# Editing a minibinder against YggL

The target is the 50S ribosome-binding protein YggL from Hymenobacter.

Target sequence: MKKRLRKKLRLREFKTRQWWMNCKFHPGLTEGRADEVKEIFSAFANAQGLFVFRAGSAEGYAFILDGSQHYKTPTEEQRLILTSFLQSLPEVASIEDKGLGYL

Starting binder: MSVLELLKKLTEKQRKRLIRILERFVKEFDVPPYKNWEEAKKKYGYYELEDGNYIVGYDKNGNLIIVFKKGEKVFKFDFTKEEAERLLEIIQQ

Computed backbone of the complex, before any changes:
């Protein structure tokens, strides 16, 4: 199979893993504020070259971070930076790193 | 063609793959479900997938919204336009 086709199809050397992680918010957060916090984190991750798939509510969010636009699995350095940023947000009570996986 | 138009054209196999991804997301996720199916239906109910178990629409920021009902639990997903397009690429591979 030619390299160009492998790249287009995200195969072999162009296949990437996604980073799975979630957080919980402190009790009493509004849906509107949770939405804002989710967008703040997502914008920061987008600036690192990552797509962010999101599911959640006022009690917390799950994030799946995907670097496949640039054919990269999120690095340990990126994950540390993003975890530290998310922990720095006053609304965030806890974070759980689910590791690397595939959608 | 819009993401909603593409979702309407999914084959049964592709639709089941989308559902499996959303269910897996919920399974791996320790966040409480979204509460109000009927409010979500009114707010986002542009299109239904799989006989009313899924609502698909857009929010005011243009994010793709998928609200998923499984039993009595309701879950909300949101994706930017670019993320929704990536999700569809994954489903169609």
């Amino acid at each position: 199979m030619k390299k160009r086709l492998r790249k287009k199809l995200r195969l072999r050397e162009f296949k990437t893993r996604q980073w799975w992680m979630n957080c919980k918010f402190h009790p009493g957060l509004t849906e509107g504020r949770a939405d804002e916090v989710k967008e703040i984190f997502s914008a920061f991750a987008n600036a690192q070259g990552l797509f962010v798939f999101r599911a959640g509510s006022a009690e917390g969010y799950a994030f799946i971070l995907d670097g496949s636009q640039h054919y990269k699995t999120p690095t340990e350095e990126q994950r540390l930076i993003l975890t530290s940023f998310l922990q720095s947000l006053p609304e965030v009570a806890s974070i759980e790193d689910k590791g690397l996986g595939y959608l | 063609m819009s993401v909603l138009e593409l979702l309407k054209k999914l084959t049964e196999k592709q639709r089941k793959r989308l559902i499996r991804i959303l269910e897996r997301f919920v399974k791996e996720f320790d966040v409480p479900p979204y509460k109000n199916w009927e409010e979500a239906k009114k707010k986002y109910g542009y299109y239904e997938l799989e006989d009313g178990n899924y609502i698909v629409g857009y929010d005011k920021n243009g994010n793709l919204i998928i609200v998923f009902k499984k039993g009595e639990k309701v879950f909300k997903f949101d994706f930017t336009k670019e993320e929704a397009e990536r999700l569809l690429e994954i489903i169609q591979q």

All structures and outcomes here come from computational predictions of the interface, not from measurements.

## Trial 1

Problem. Binder Asp78, on strand 4, forms salt bridges with target Lys38 and Arg54. Is the Asp78Thr variant predicted to be the better binder?

Solution. No, it is predicted worse. Threonine keeps the backbone hydrogen bond to target Arg54 but loses both bridges, suggesting that polar side-chain bonding matters here.

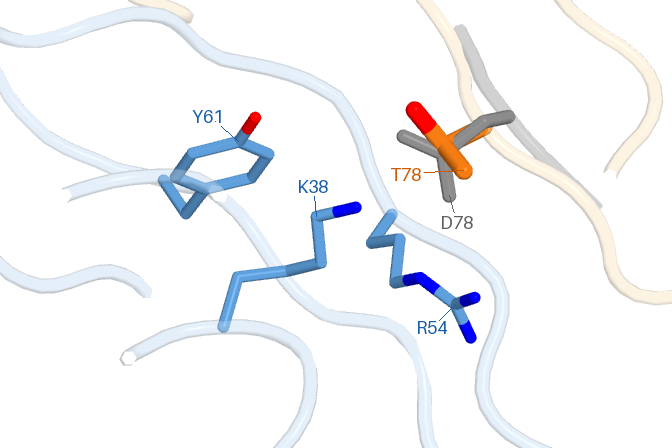
Asp78Thr, with the old side chain gray, the new one orange, and target Lys38, Arg54 and Tyr61 blue. Here and below, any dashes link polar atoms that lie close in one sampled model; the text goes by what most predictions agree on, which may be fewer bonds.

## Trial 2

Problem. The binder's loop residue Tyr34 grazes target Glu31. Which way does Tyr34Ser shift predicted affinity?

Solution. Downward. Serine makes no lasting contact, and binder Asp78 and Glu83 lose some packing. The aromatic ring may help hold the binder in shape.

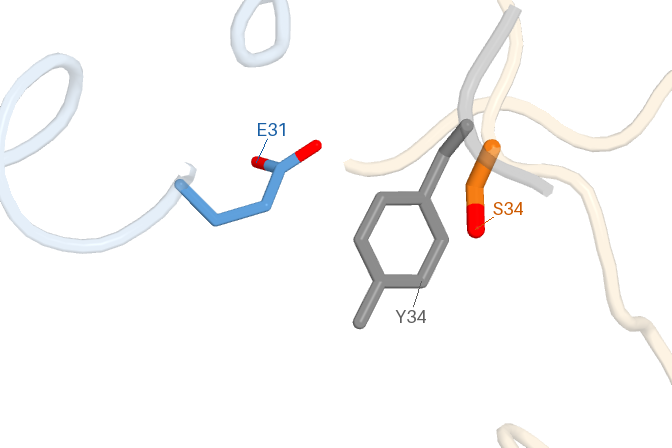
Tyr34Ser beside target Glu31.

## Trial 3

Problem. Binder Arg24, on helix 2, lies against target Trp20 and hydrogen-bonds to the Tyr102 backbone. On strand 4, Phe77 and Phe79 meet target Ala55 and Phe53, respectively. Do Arg24Gln, Phe77His and Phe79Leu make a better or worse binder?

Solution. A worse one, as modelled. All three keep their packing partners, but the Tyr102 bond disappears. That loss or the replaced phenyl rings could be responsible.

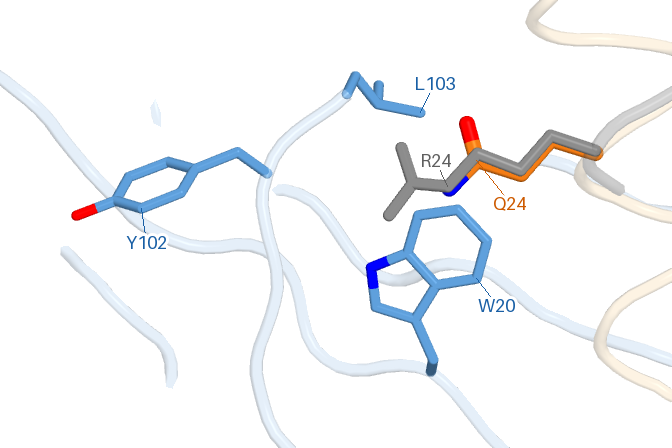
Arg24Gln with target Trp20, Tyr102 and Leu103.

## Trial 4

Problem. Arg24Lys alone replaces that same partner of target Trp20 and Tyr102. Does it help or hurt predicted binding?

Solution. Neither, so the parent sequence stays. Lysine leaves Trp20 but keeps the Tyr102 bond, suggesting that a long, positive hydrogen-bond donor suffices.

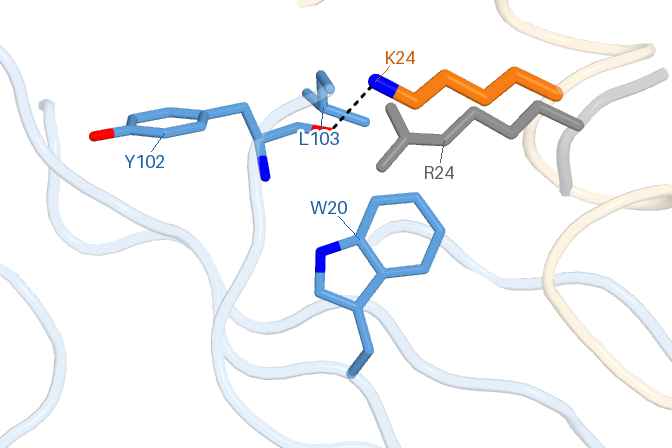
Arg24Lys with target Trp20, Tyr102 and Leu103.

## Trial 5

Problem. Binder Arg86, on helix 4, rests on target Phe51 and Phe53, salt-bridges Asp66 and hydrogen-bonds to Ser68. The binder's loop Pro32 meets target Glu59, and Phe79 meets target Phe53. How would affinity compare after Pro32Asn, Phe79Leu and Arg86Lys?

Solution. It is predicted lower. Asn32 gains a backbone bond to target Ser57 and Leu79 retains its partner, but Lys86 drops the Asp66 bridge. That loss may contribute, though no edit is isolated.

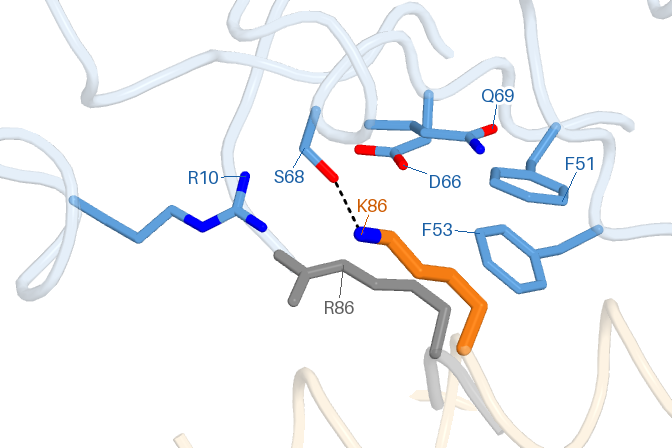
Arg86Lys with target Phe51, Phe53, Asp66 and Ser68.

## Trial 6

Problem. Arg86Leu alone puts a nonpolar residue in place of the partner of target Asp66 and Ser68. Is this variant predicted to bind better?

Solution. No, worse. Leucine only brushes arginine's former partners, probably lacking both the reach and the polar tip this patch needs.

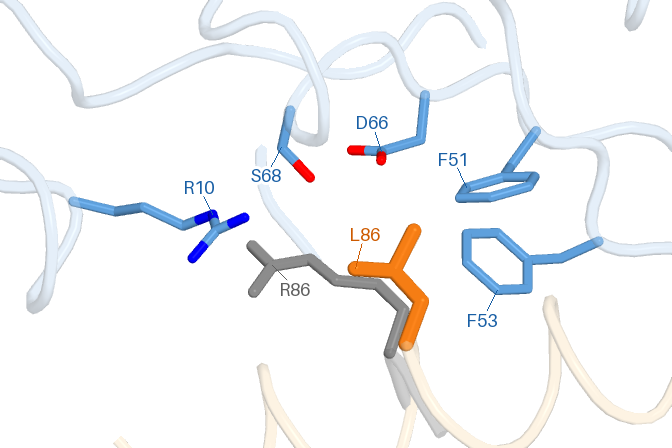
Arg86Leu with target Phe51, Phe53, Asp66 and Ser68.

## Trial 7

Problem. The binder's loop Asp30 sits near like-charged target Glu96, Lys76 on strand 4 pairs backbones with target Gly56, and Arg86 bridges target Asp66. Predict how Asp30Asn, Lys76Phe and Arg86Asn shift affinity.

Solution. Predicted affinity drops. Asn30 has no stable contact, Phe76 keeps the backbone pairing, and Asn86 touches target Phe51 and hydrogen-bonds to Asp66. Losing arginine is again a plausible cause, although binder Asp78 also loses its backbone bond.

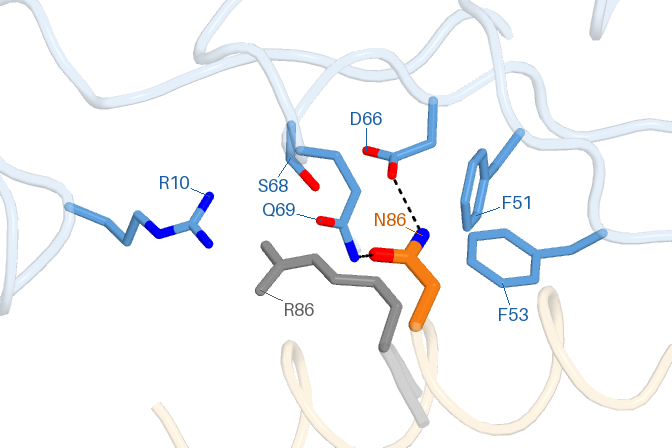
Arg86Asn with target Phe51, Phe53 and Asp66.

## Trial 8

Problem. Binder Leu87, on helix 4, scarcely reaches target Phe53. Does Leu87Phe make a better or worse binder?

Solution. A better one, by prediction, and it becomes the parent sequence. Phe87 settles against target Phe53, probably filling space that leucine leaves open. Binder Phe25 also gains contact with target Trp20.

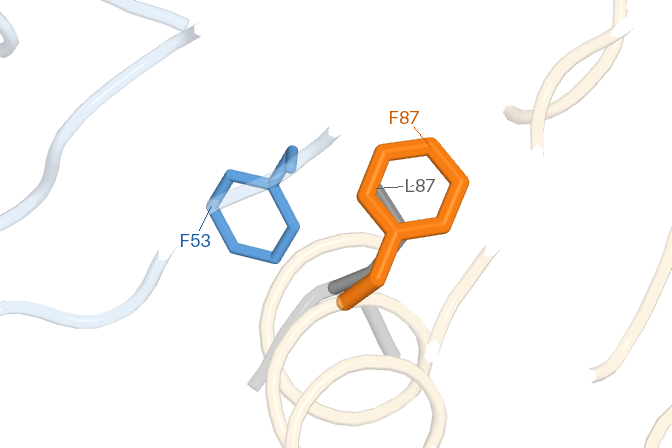
Leu87Phe beside target Phe53.

## Trial 9

Problem. Binder Asp30 bonds through its backbone to target Asn22, and Phe77 covers target Ala55. Glu83, on helix 4, contacts target Val52 and Phe53 and salt-bridges Arg54. Do Asp30Glu, Phe77Asn and Glu83Arg help or hurt?

Solution. They hurt predicted binding badly. Glu30 and Asn77 hardly reach the target, while Arg83 touches target Phe51 and brings positive charge near Arg54. Repulsion and lost packing may compound each other.

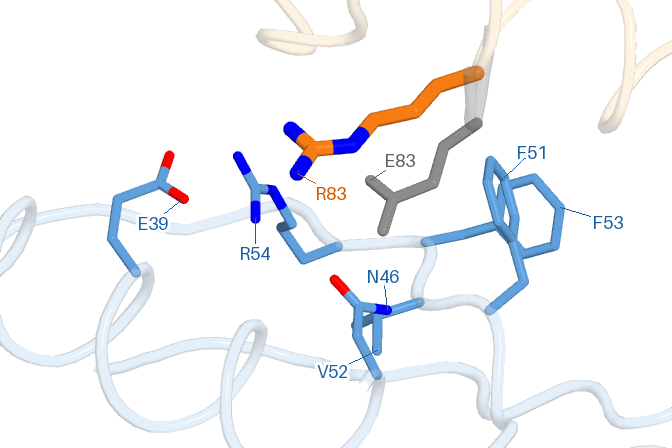
Glu83Arg with target Phe51, Val52, Phe53 and Arg54.

## Trial 10

Problem. Binder Phe29, on helix 2, leans on target Trp20 and bonds through its backbone to Asn22. Imagine changing only Phe29Tyr: how would affinity compare?

Solution. Predicted affinity is roughly unchanged, and the edit is not kept. Tyrosine preserves both contacts and adds target Lys98, apparently to little benefit.

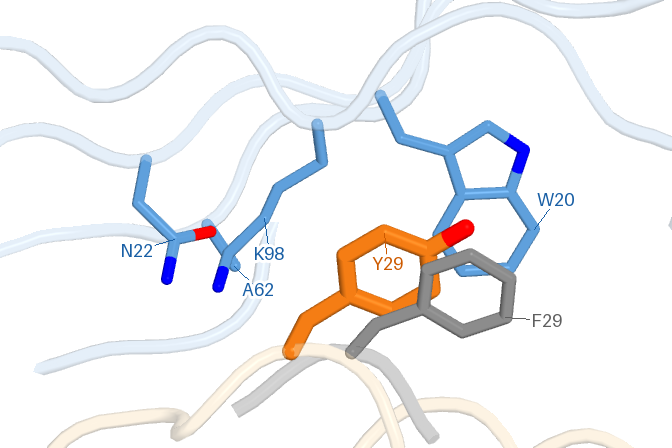
Phe29Tyr with target Trp20, Asn22 and Lys98.

## Trial 11

Problem. Binder Phe79 lies against target Phe53. Is the Phe79Ile variant predicted to be the better binder?

Solution. No, it is predicted worse. Isoleucine still touches Phe53, but binder Glu83 loses its bridge to target Arg54. A flat aromatic ring probably fits here better than an aliphatic chain.

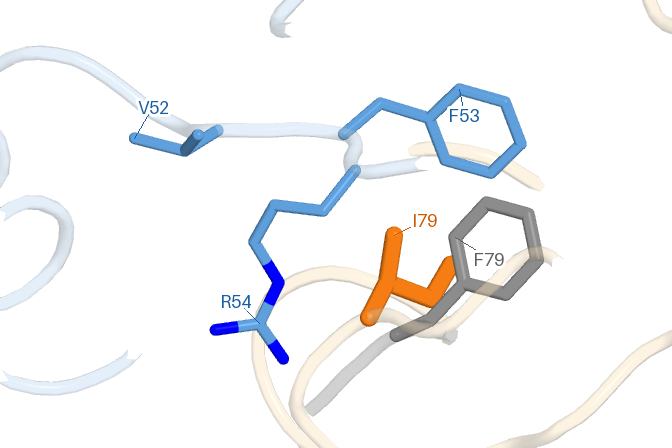
Phe79Ile with target Val52, Phe53 and Arg54.

## Trial 12

Problem. Binder Glu82, on helix 4, skims target Phe51. Which way does Glu82Lys shift predicted affinity?

Solution. Neither way, so the parent sequence stands. Lysine makes the same faint contact, suggesting that charge matters little at this position.

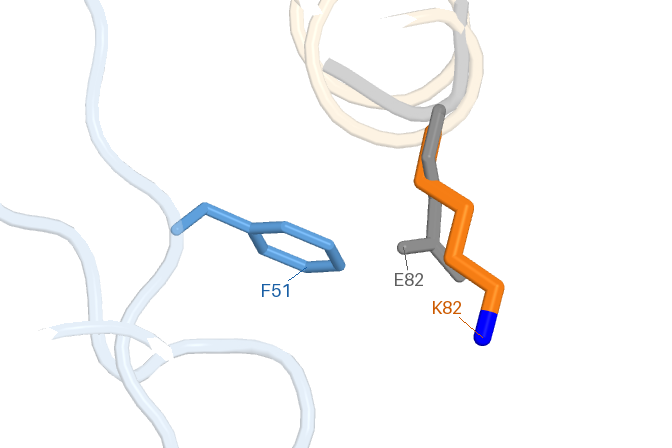
Glu82Lys beside target Phe51.

## Trial 13

Problem. Binder Phe29 contacts target Trp20 and Asn22, the binder's loop Gly52 has no regular target partner, and Glu83 engages target Val52, Phe53 and Arg54. Do Phe29Ala, Gly52Leu and Glu83Ser make a better or worse binder?

Solution. A better one, as computed, and all three enter the parent sequence. Ala29 keeps only the Asn22 bond, Ser83 keeps only Phe53, and Leu52 stays off the interface. Binder Glu28 now meets target Trp20, and binder Lys43 bridges target Glu31. Smaller side chains may let the binder settle differently, but no single edit can be credited.

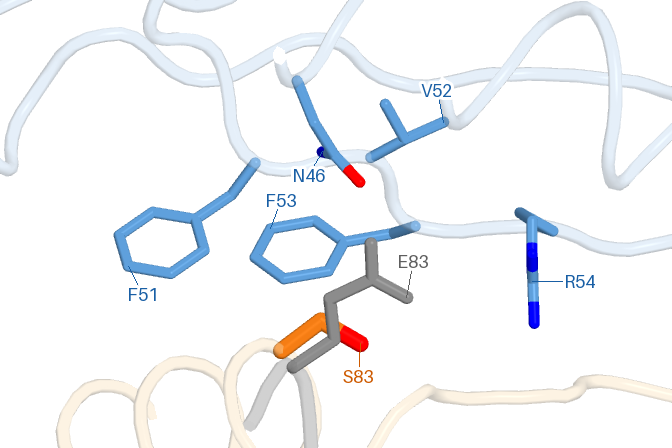
Glu83Ser with target Val52, Phe53 and Arg54.

## Trial 14

Problem. Binder Ile21, on helix 2, grazes target Leu103, Arg24 engages target Trp20 and Tyr102, and Phe79 meets target Phe53. Do Ile21Val, Arg24Gly and Phe79Met help or hurt?

Solution. They hurt predicted binding. Val21 rests against Leu103 and Met79 retains Phe53, but Gly24 loses both partners. The missing Tyr102 bond and the missing ring at binder position 79 are both plausible causes.

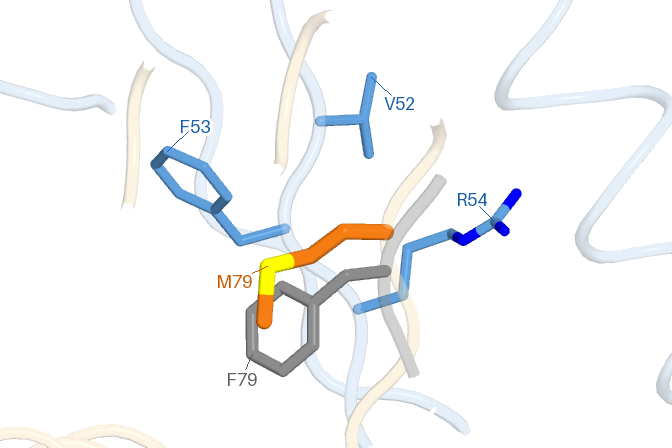
Phe79Met with target Val52, Phe53 and Arg54.

## Trial 15

Problem. Binder Pro32 touches target Gly60, Tyr34 now hydrogen-bonds to target Glu31, and Asp78 bridges target Lys38 and Arg54. How would affinity compare after Pro32Val, Tyr34Phe and Asp78Asn?

Solution. It is predicted comparable, and none is kept. Val32 adds target Lys24 and Glu59, Phe34 loses the Glu31 bond, and Asn78 trades its bridges for a hydrogen bond to Arg54 while removing a negative charge near target Glu39. Gains and losses may cancel.

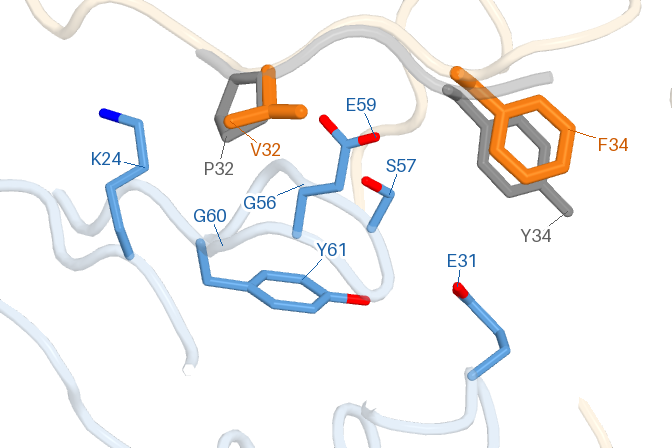
Pro32Val and Tyr34Phe with target Lys24, Glu31, Ser57, Glu59 and Gly60.

## Trial 16

Problem. Binder Asp30 lies near target Glu96. Is the Asp30Gly variant predicted to be the better binder?

Solution. Yes, and the edit is kept. Glycine only brushes target Asn22 and Ala62, so the gain may come from relieved charge repulsion or a freer loop backbone.

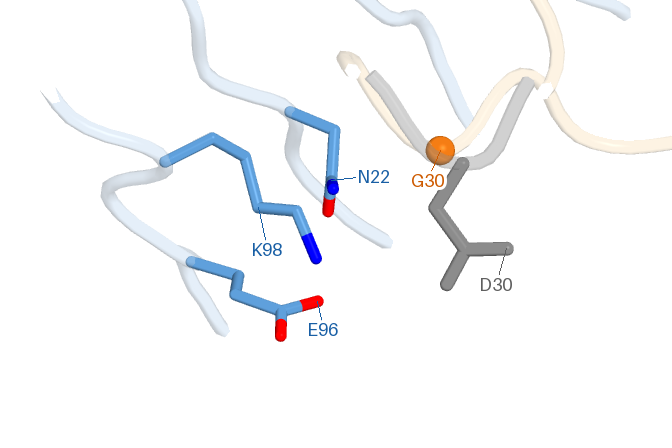
Asp30Gly with target Asn22, Glu96 and Lys98.

## What this target wants

The best design carries Phe29Ala, Asp30Gly, Gly52Leu, Glu83Ser and Leu87Phe. It is predicted to bind far better than the start, with a confidently modelled interface.

Final binder: MSVLELLKKLTEKQRKRLIRILERFVKEAGVPPYKNWEEAKKKYGYYELEDLNYIVGYDKNGNLIIVFKKGEKVFKFDFTKESAERFLEIIQQ

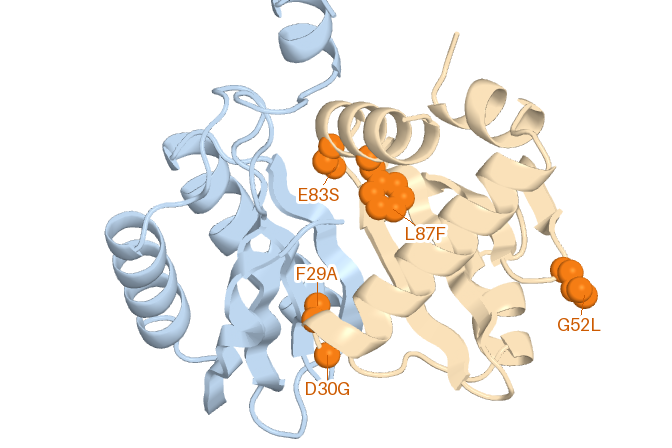
The final complex, with the target pale blue, the binder pale orange and side chains changed from the start as orange spheres.

The predictions favor surrounding target Phe53 with aromatic rings at binder positions 79 and 87, alongside the unedited Phe25. They favor arginine at 86, spanning target Phe51, Phe53, Asp66 and Ser68, and a long, positive donor at 24 for the target's Tyr102 backbone. Binder positions 76 and 78 pair backbones with the target strand, and 78 appears to need a side chain that also bonds to target Arg54.

Elsewhere on the binder, they favor a ring at 34, glycine at 30 and, less certainly, small residues at 29 and 83. They argue against aliphatic replacements for Phe79, shortening Arg86, and placing like charges beside target Arg54 or Glu96.